Designing a minibinder against a thermonuclease

How can a small protein grip a surface that mixes exposed backbone, greasy side chains and charged lysines? It must replace the hydrogen bonds that water supplies and cover nonpolar groups without stranding a charge. Our target, a thermonuclease from Roseibium sp. TrichSKD4, poses this problem on a site built largely of beta strands.

Target sequence: MYEYKAHVTSVYDADTITADIDLGFKAALKGVKLRLYSIDAPEMRGQEKEQGRISRDWLRERILGKDVFVRTYKDQTGKYGRWLAEIYPLDDQRQSYNAMLVAEGLAKPAFYT

Starting binder: QDNAFRLYEENGELIIEPLADEPQSLESYRRAKQSIAEVLRERGIDYDKEALELIMSTAVLKVGDRFGEAAAEEAQRRLDAVMNQ

The two are predicted to dock like this:
Amino acid sequence: MYEYKAHVTSVYDADTITADIDLGFKAALKGVKLRLYSIDAPEMRGQEKEQGRISRDWLRERILGKDVFVRTYKDQTGKYGRWLAEIYPLDDQRQSYNAMLVAEGLAKPAFYT
Amino acid sequence: QDNAFRLYEENGELIIEPLADEPQSLESYRRAKQSIAEVLRERGIDYDKEALELIMSTAVLKVGDRFGEAAAEEAQRRLDAVMNQ
């Protein structure tokens, strides 16, 4: 598990984002898609569409276009590695945005990823 | 040949950008690994194996985004073979 500073370039929904990962020493890994670890956001379509939009917009307001800390995990349960992430405010790593989404009722805990 | 990544400099920063191409051959992934490691070393960046694995794995993610899970699984198998050498 590694921790990186990252710049959030897209929030597709409340559990899927894209970010540029700071590798240190003026090097960056561009355009990395990250799935928020251990949560399940409301769907952006169907009966959950309005709740999905609310959850996405909550996250967007807080991270889109901003720098965050990211703890990455390799998905050991799938046939190929997806990058799962816990995302934190730069100035306060006591609670992840993952956990805040659940505490606000904007996402549910996921038991396997 | 080296279609897994584009490496370039922007405002003095090295940018490593994974490309959304079909799964690459073992040799292509091996060359990409060697090229990235060499550029990092030339710039004085000390990276361990896990950091290089993170970078290389993003190519697999791009394959999955564009060509689906089965293609990503094939790319991952090839990458695993390269990273275990």

The binder's second strand pairs with the target backbone at K26, A28 and K30. Its second helix lies across target Y2, Y4, L29 and W83, and its third meets the loop carrying target Y80. All structures and binding changes here are computed, with none measured at the bench. Each variant is built on the current lead and compared with it.

What does T to I at position 58, in the binder's second helix, do? Prediction: the variant is a poorer predicted binder. Both side chains rest against target L29 and V32, so the greasier isoleucine finds no new partner. Its extra bulk may fit badly, though the contacts do not settle this.

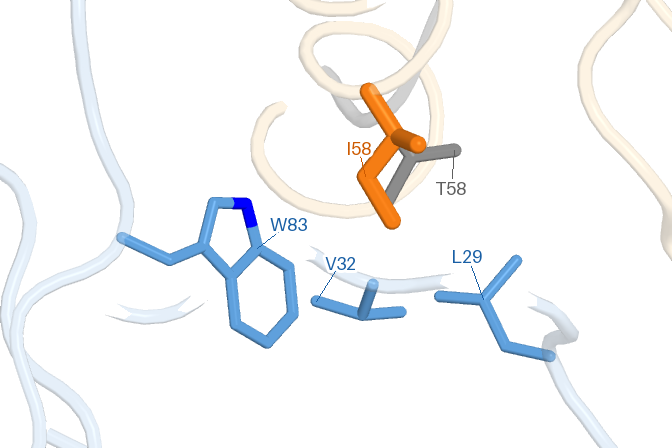
T to I at position 58 near target L29, V32 and W83, with the old side chain gray, the new one orange and target residues blue. Each close-up shows one of several predicted models, with close polar atoms joined by dashes; a bond that most other predictions lack is treated as absent in the text.

What about Y to F at position 47, in a loop, with A to Q at position 72, in the third helix? Prediction: this is a much poorer predicted binder. Neither residue at 47 keeps contact with the target. Q72 still touches target Y80, as alanine does, and adds a hydrogen bond to its backbone, but the binder shifts. Binder D48, V60 and L61 lose their holds on target Y2, Y80 and R82, respectively. Crowding at 72 is plausible, although the two mutations cannot be separated.

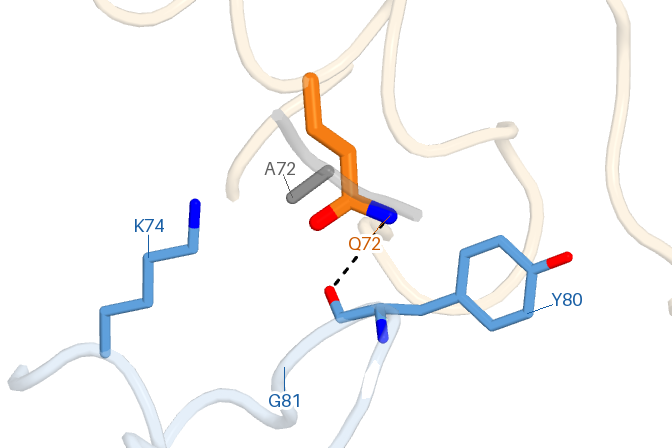
A to Q at position 72 near target K74, Y80 and G81, with the old binder superimposed on the new pose.

Does Y to E at position 8, in the first strand, matter? Prediction: binding is expected to stay about the same, and the lead is unchanged. The tyrosine only grazes target K30, and the glutamate forms no lasting contact. An acid in the neighborhood of a lysine does not guarantee a salt bridge.

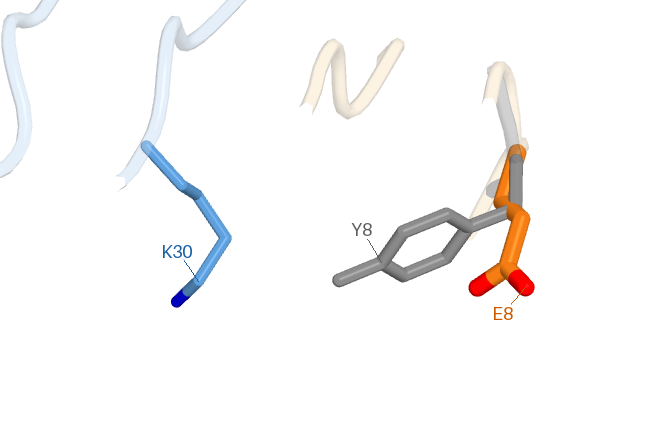
Y to E at position 8, shown with target K30.

How does L to I at position 54, in the second helix, fare? Prediction: a poorer predicted binder results. Leucine lies against target Y4 and W83, while isoleucine keeps W83 and trades Y4 for Y2. The two are isomers, so shape is the likely cause: isoleucine branches nearer the backbone and presents its carbons differently.

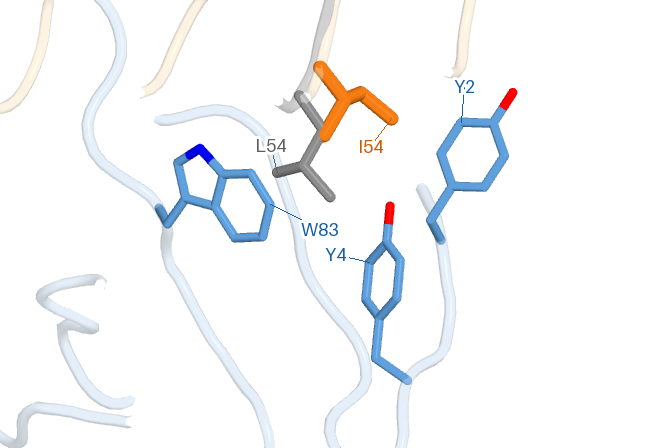
L to I at position 54 among target Y2, Y4 and W83.

Suppose I to V at position 16, in the pairing strand, joins T to I at position 58? Prediction: the pair makes a much poorer predicted binder. No reliable placement on the target emerges, so new contacts cannot be read. In the lead, I16 hydrogen-bonds through its backbone to target A28 and K30 and shares target L29 with T58. The decline exceeds that from I58 alone, suggesting that shortening residue 16 adds harm, at least in this combination.

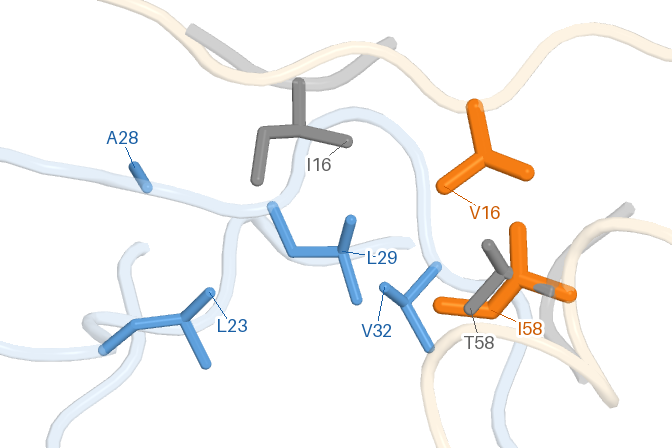
I to V at position 16 and T to I at position 58, with target L23, A28, L29 and V32.

What follows from P to I at position 18, in the same strand? Prediction: this variant is a far poorer predicted binder. Proline brushes target L29 and K30, isoleucine brushes K30 and G31, and binder L61 gains target G81. Such small differences do not explain the result. Proline restricts backbone rotation and may help hold the strand's shape.

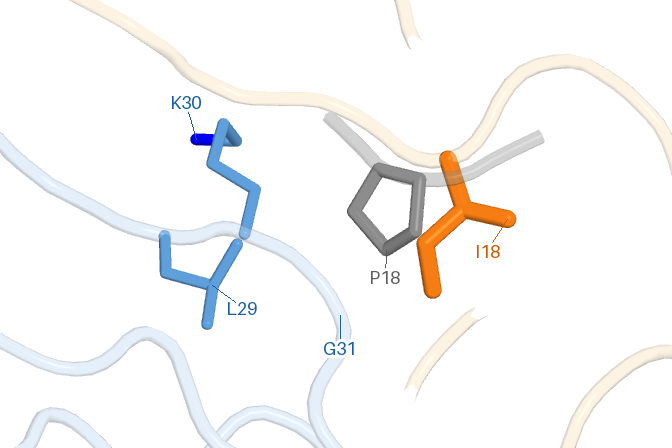
P to I at position 18 beside target L29, K30 and G31.

And L to F at position 54? Prediction: the variant is a better predicted binder and becomes the current lead. Phenylalanine keeps leucine's partners, target Y4 and W83, and also reaches I21, L29 and T72, although binder V60 loses target Y80. The broad ring appears to fill a largely nonpolar pocket that leucine only partly occupies.

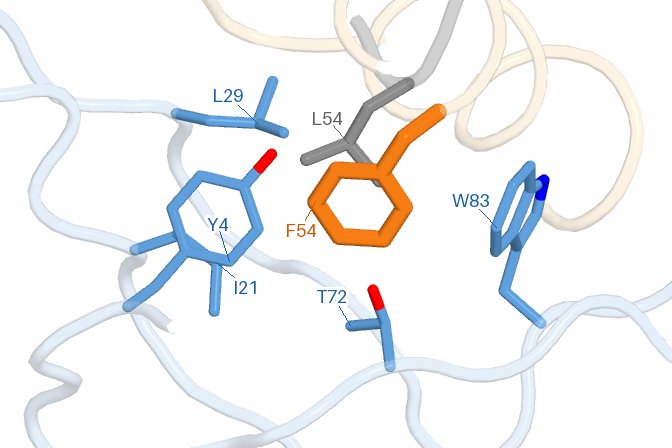
L to F at position 54 among target Y4, I21, L29, T72 and W83.

What happens with G to E at position 12, in a loop, plus F to Y at position 54? Prediction: we get a poorer predicted binder. E12 forms a salt bridge with target K26, which glycine scarcely reaches. Y54 hydrogen-bonds to the backbone of target Y73 and meets Y2 and K74, but gives up Y4, I21 and L29. Its hydroxyl may steer the ring out of the pocket, though losing the flexible glycine could also contribute.

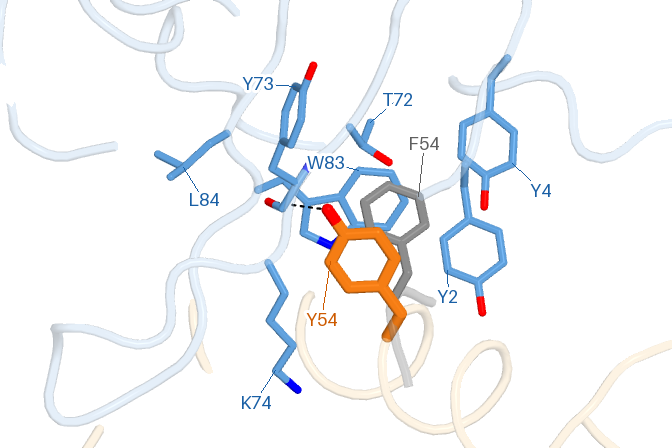
F to Y at position 54 with target Y2, Y4, T72, Y73, K74, W83 and L84.

Where does A to L at position 72 take us? Prediction: it gives a much poorer predicted binder. Leucine touches target Y80 just as alanine does, but binder Q76 loses Y80, E73 loses target K79, and L61 loses target R82. Together with the glutamine variant, this suggests that a larger side chain here, polar or not, pushes the helix and the target loop apart.

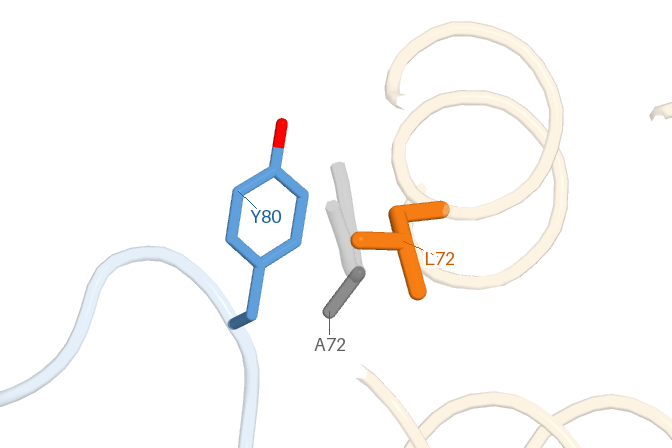
A to L at position 72 beside target Y80, with the old binder superimposed on the new pose.

What is the effect of L to V at position 61, in the second helix? Prediction: the variant is neither a better nor a poorer predicted binder to any clear degree, so L61 stays. Leucine contacts target Y80 and R82, whereas valine only skims G81. Binder V60 regains Y80, which may compensate.

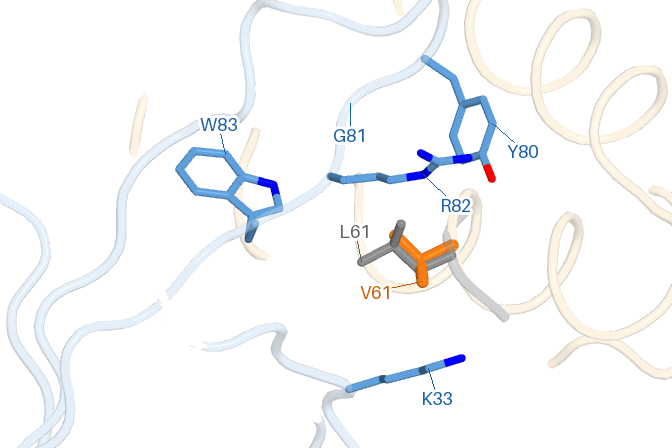
L to V at position 61 near target K33, Y80, G81, R82 and W83.

How about E to Q at position 50 with K to D at position 62, both in the second helix? Prediction: together they yield a poorer predicted binder. Q50 stays against target Y2. D62 exchanges lysine's hydrogen bond to the backbone of target G31 for a salt bridge with K33, and binder L61 loses target R82. The new charge pair may not repay those losses, but either mutation could be responsible.

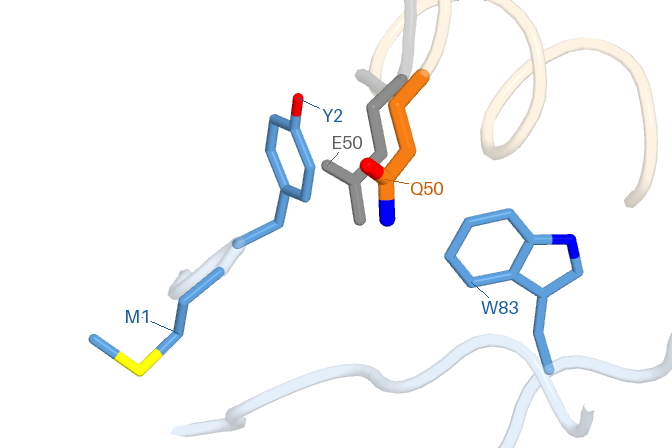
E to Q at position 50 near target M1, Y2 and W83.

What comes of F to V at position 54? Prediction: the result is a poorer predicted binder. Of the pocket's lining, valine touches only target W83. Binder D48 and A51 also lose target Y2, and the salt bridge from binder E53 to target K74 disappears. Valine seems too short to seat the helix as the ring does.

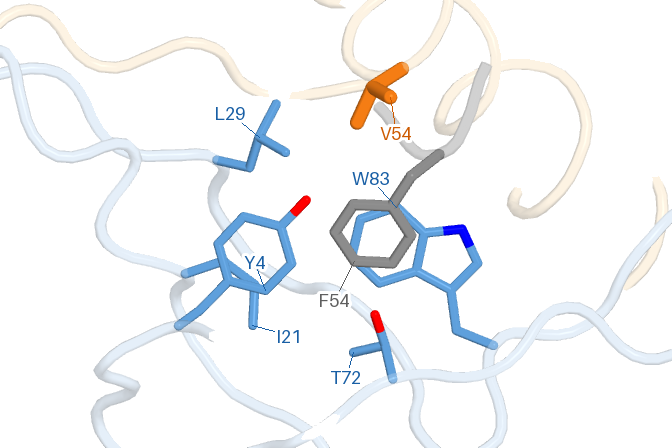
F to V at position 54 among target Y4, I21, L29, T72 and W83.

What if A to L at position 51, in the second helix, accompanies L to V at position 61? Prediction: this is a better predicted binder, and both mutations enter the current lead. Alanine reaches only target Y2, while leucine spans Y2 and Y4. V61 now touches target K33 in place of Y80 and R82. Since V61 alone makes little difference, the gain probably comes from L51 covering more aromatic surface, though L51 is never tested alone.

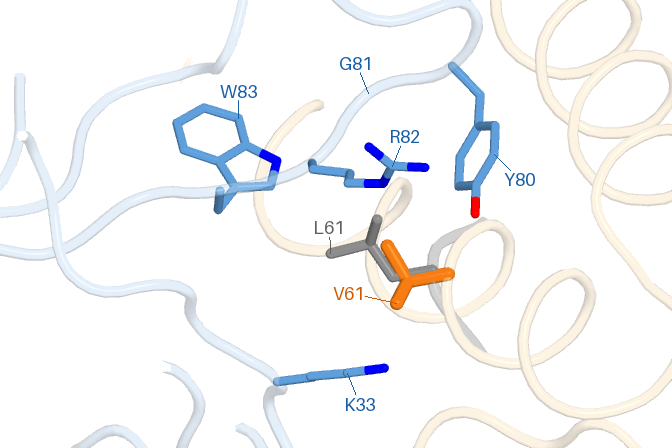
L to V at position 61 with target K33, Y80, G81, R82 and W83.

What do S to E at position 35, in the first helix, and E to R at position 73, in the third, bring? Prediction: the variant is a comparable predicted binder, and neither mutation is kept. Position 35 stays clear of the target. At 73, glutamate's contact with target K79 gives way to arginine's with Y80. Even the charge reversal seems tolerated, perhaps because the lead has no salt bridge there to lose.

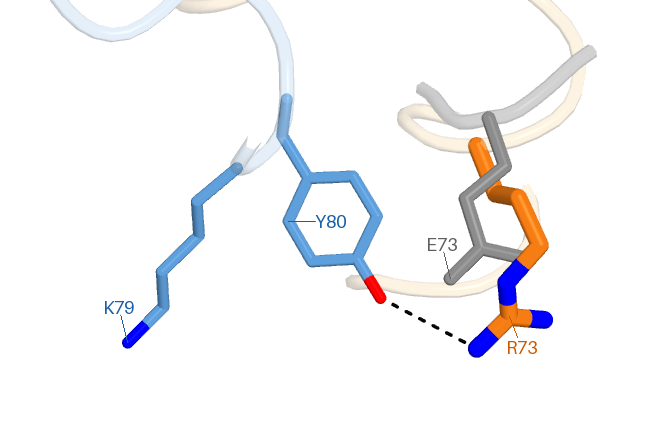
E to R at position 73 beside target K79 and Y80.

How do E to R at position 13, in the pairing strand, and F to L at position 54 turn out? Prediction: they make a poorer predicted binder. R13 touches target K26 as glutamate does, but brings a like charge. L54 retains target Y4 and W83 while losing I21, L29, V32 and T72, and binder L51 slips off Y4. This fits the earlier comparison of leucine with phenylalanine, although arginine may share the blame.

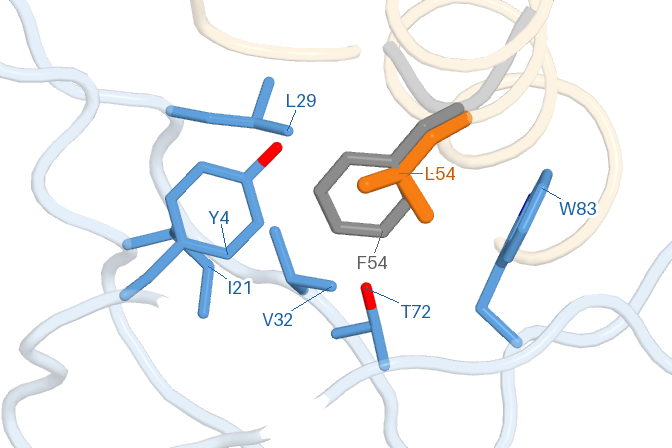
F to L at position 54 among target Y4, I21, L29, V32, T72 and W83.

What about S to D at position 57 with D to A at position 65, both in the second helix? Prediction: an essentially equivalent predicted binder, so the lead stands. D57 preserves serine's hydrogen bond to target W83 and adds a salt bridge with K74, while A65 surrenders the salt bridge with target K33. The changes may cancel, or each may matter little.

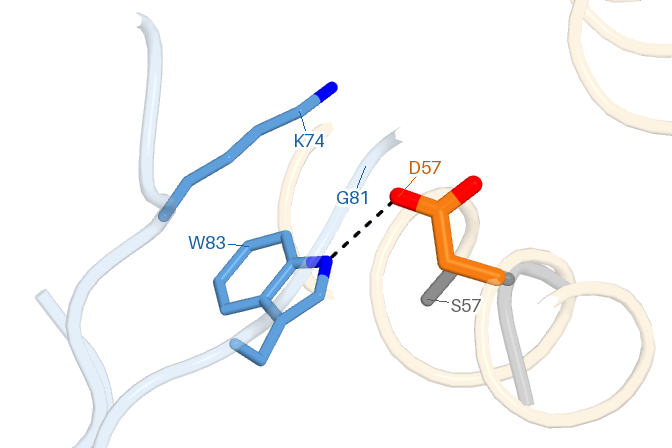
S to D at position 57 near target K74, G81 and W83.

The best design carries L51, F54 and V61. It is a far better predicted binder than the starting design, and its interface is modelled with confidence.

Final binder: QDNAFRLYEENGELIIEPLADEPQSLESYRRAKQSIAEVLRERGIDYDKELLEFIMSTAVVKVGDRFGEAAAEEAQRRLDAVMNQ

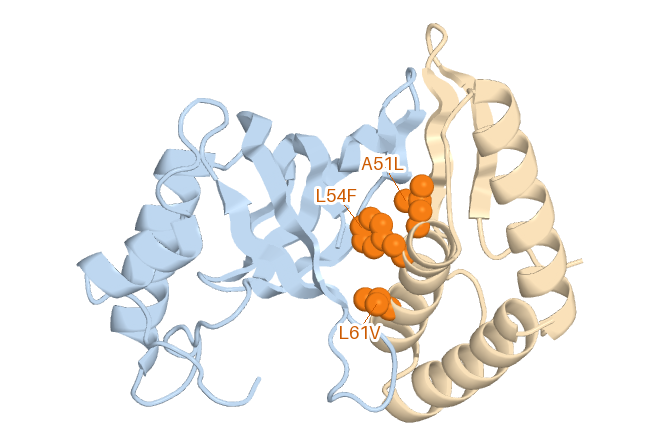
The final complex, with the target pale blue, the binder pale orange and side chains that differ from the start as orange spheres.

So what does this target want? The predictions favor a binder that pairs L14 and I16 with the target's exposed strand and sets a helix across the nonpolar surface beside it. They favor phenylalanine at binder position 54, filling the pocket of target Y4, I21, L29, V32, T72 and W83, and probably leucine at 51, covering target Y2 and Y4. Binder positions 8, 35, 61 and 73 appear tolerant of the changes tried, and variants with new salt bridges show no net predicted gain.

The predictions also favor keeping alanine at binder position 72 against target Y80, threonine at 58, proline at 18 and, less certainly, isoleucine at 16. They argue against bulk at 72, isoleucine at 58 or 18, and smaller aliphatic side chains or, probably, a ring hydroxyl at 54.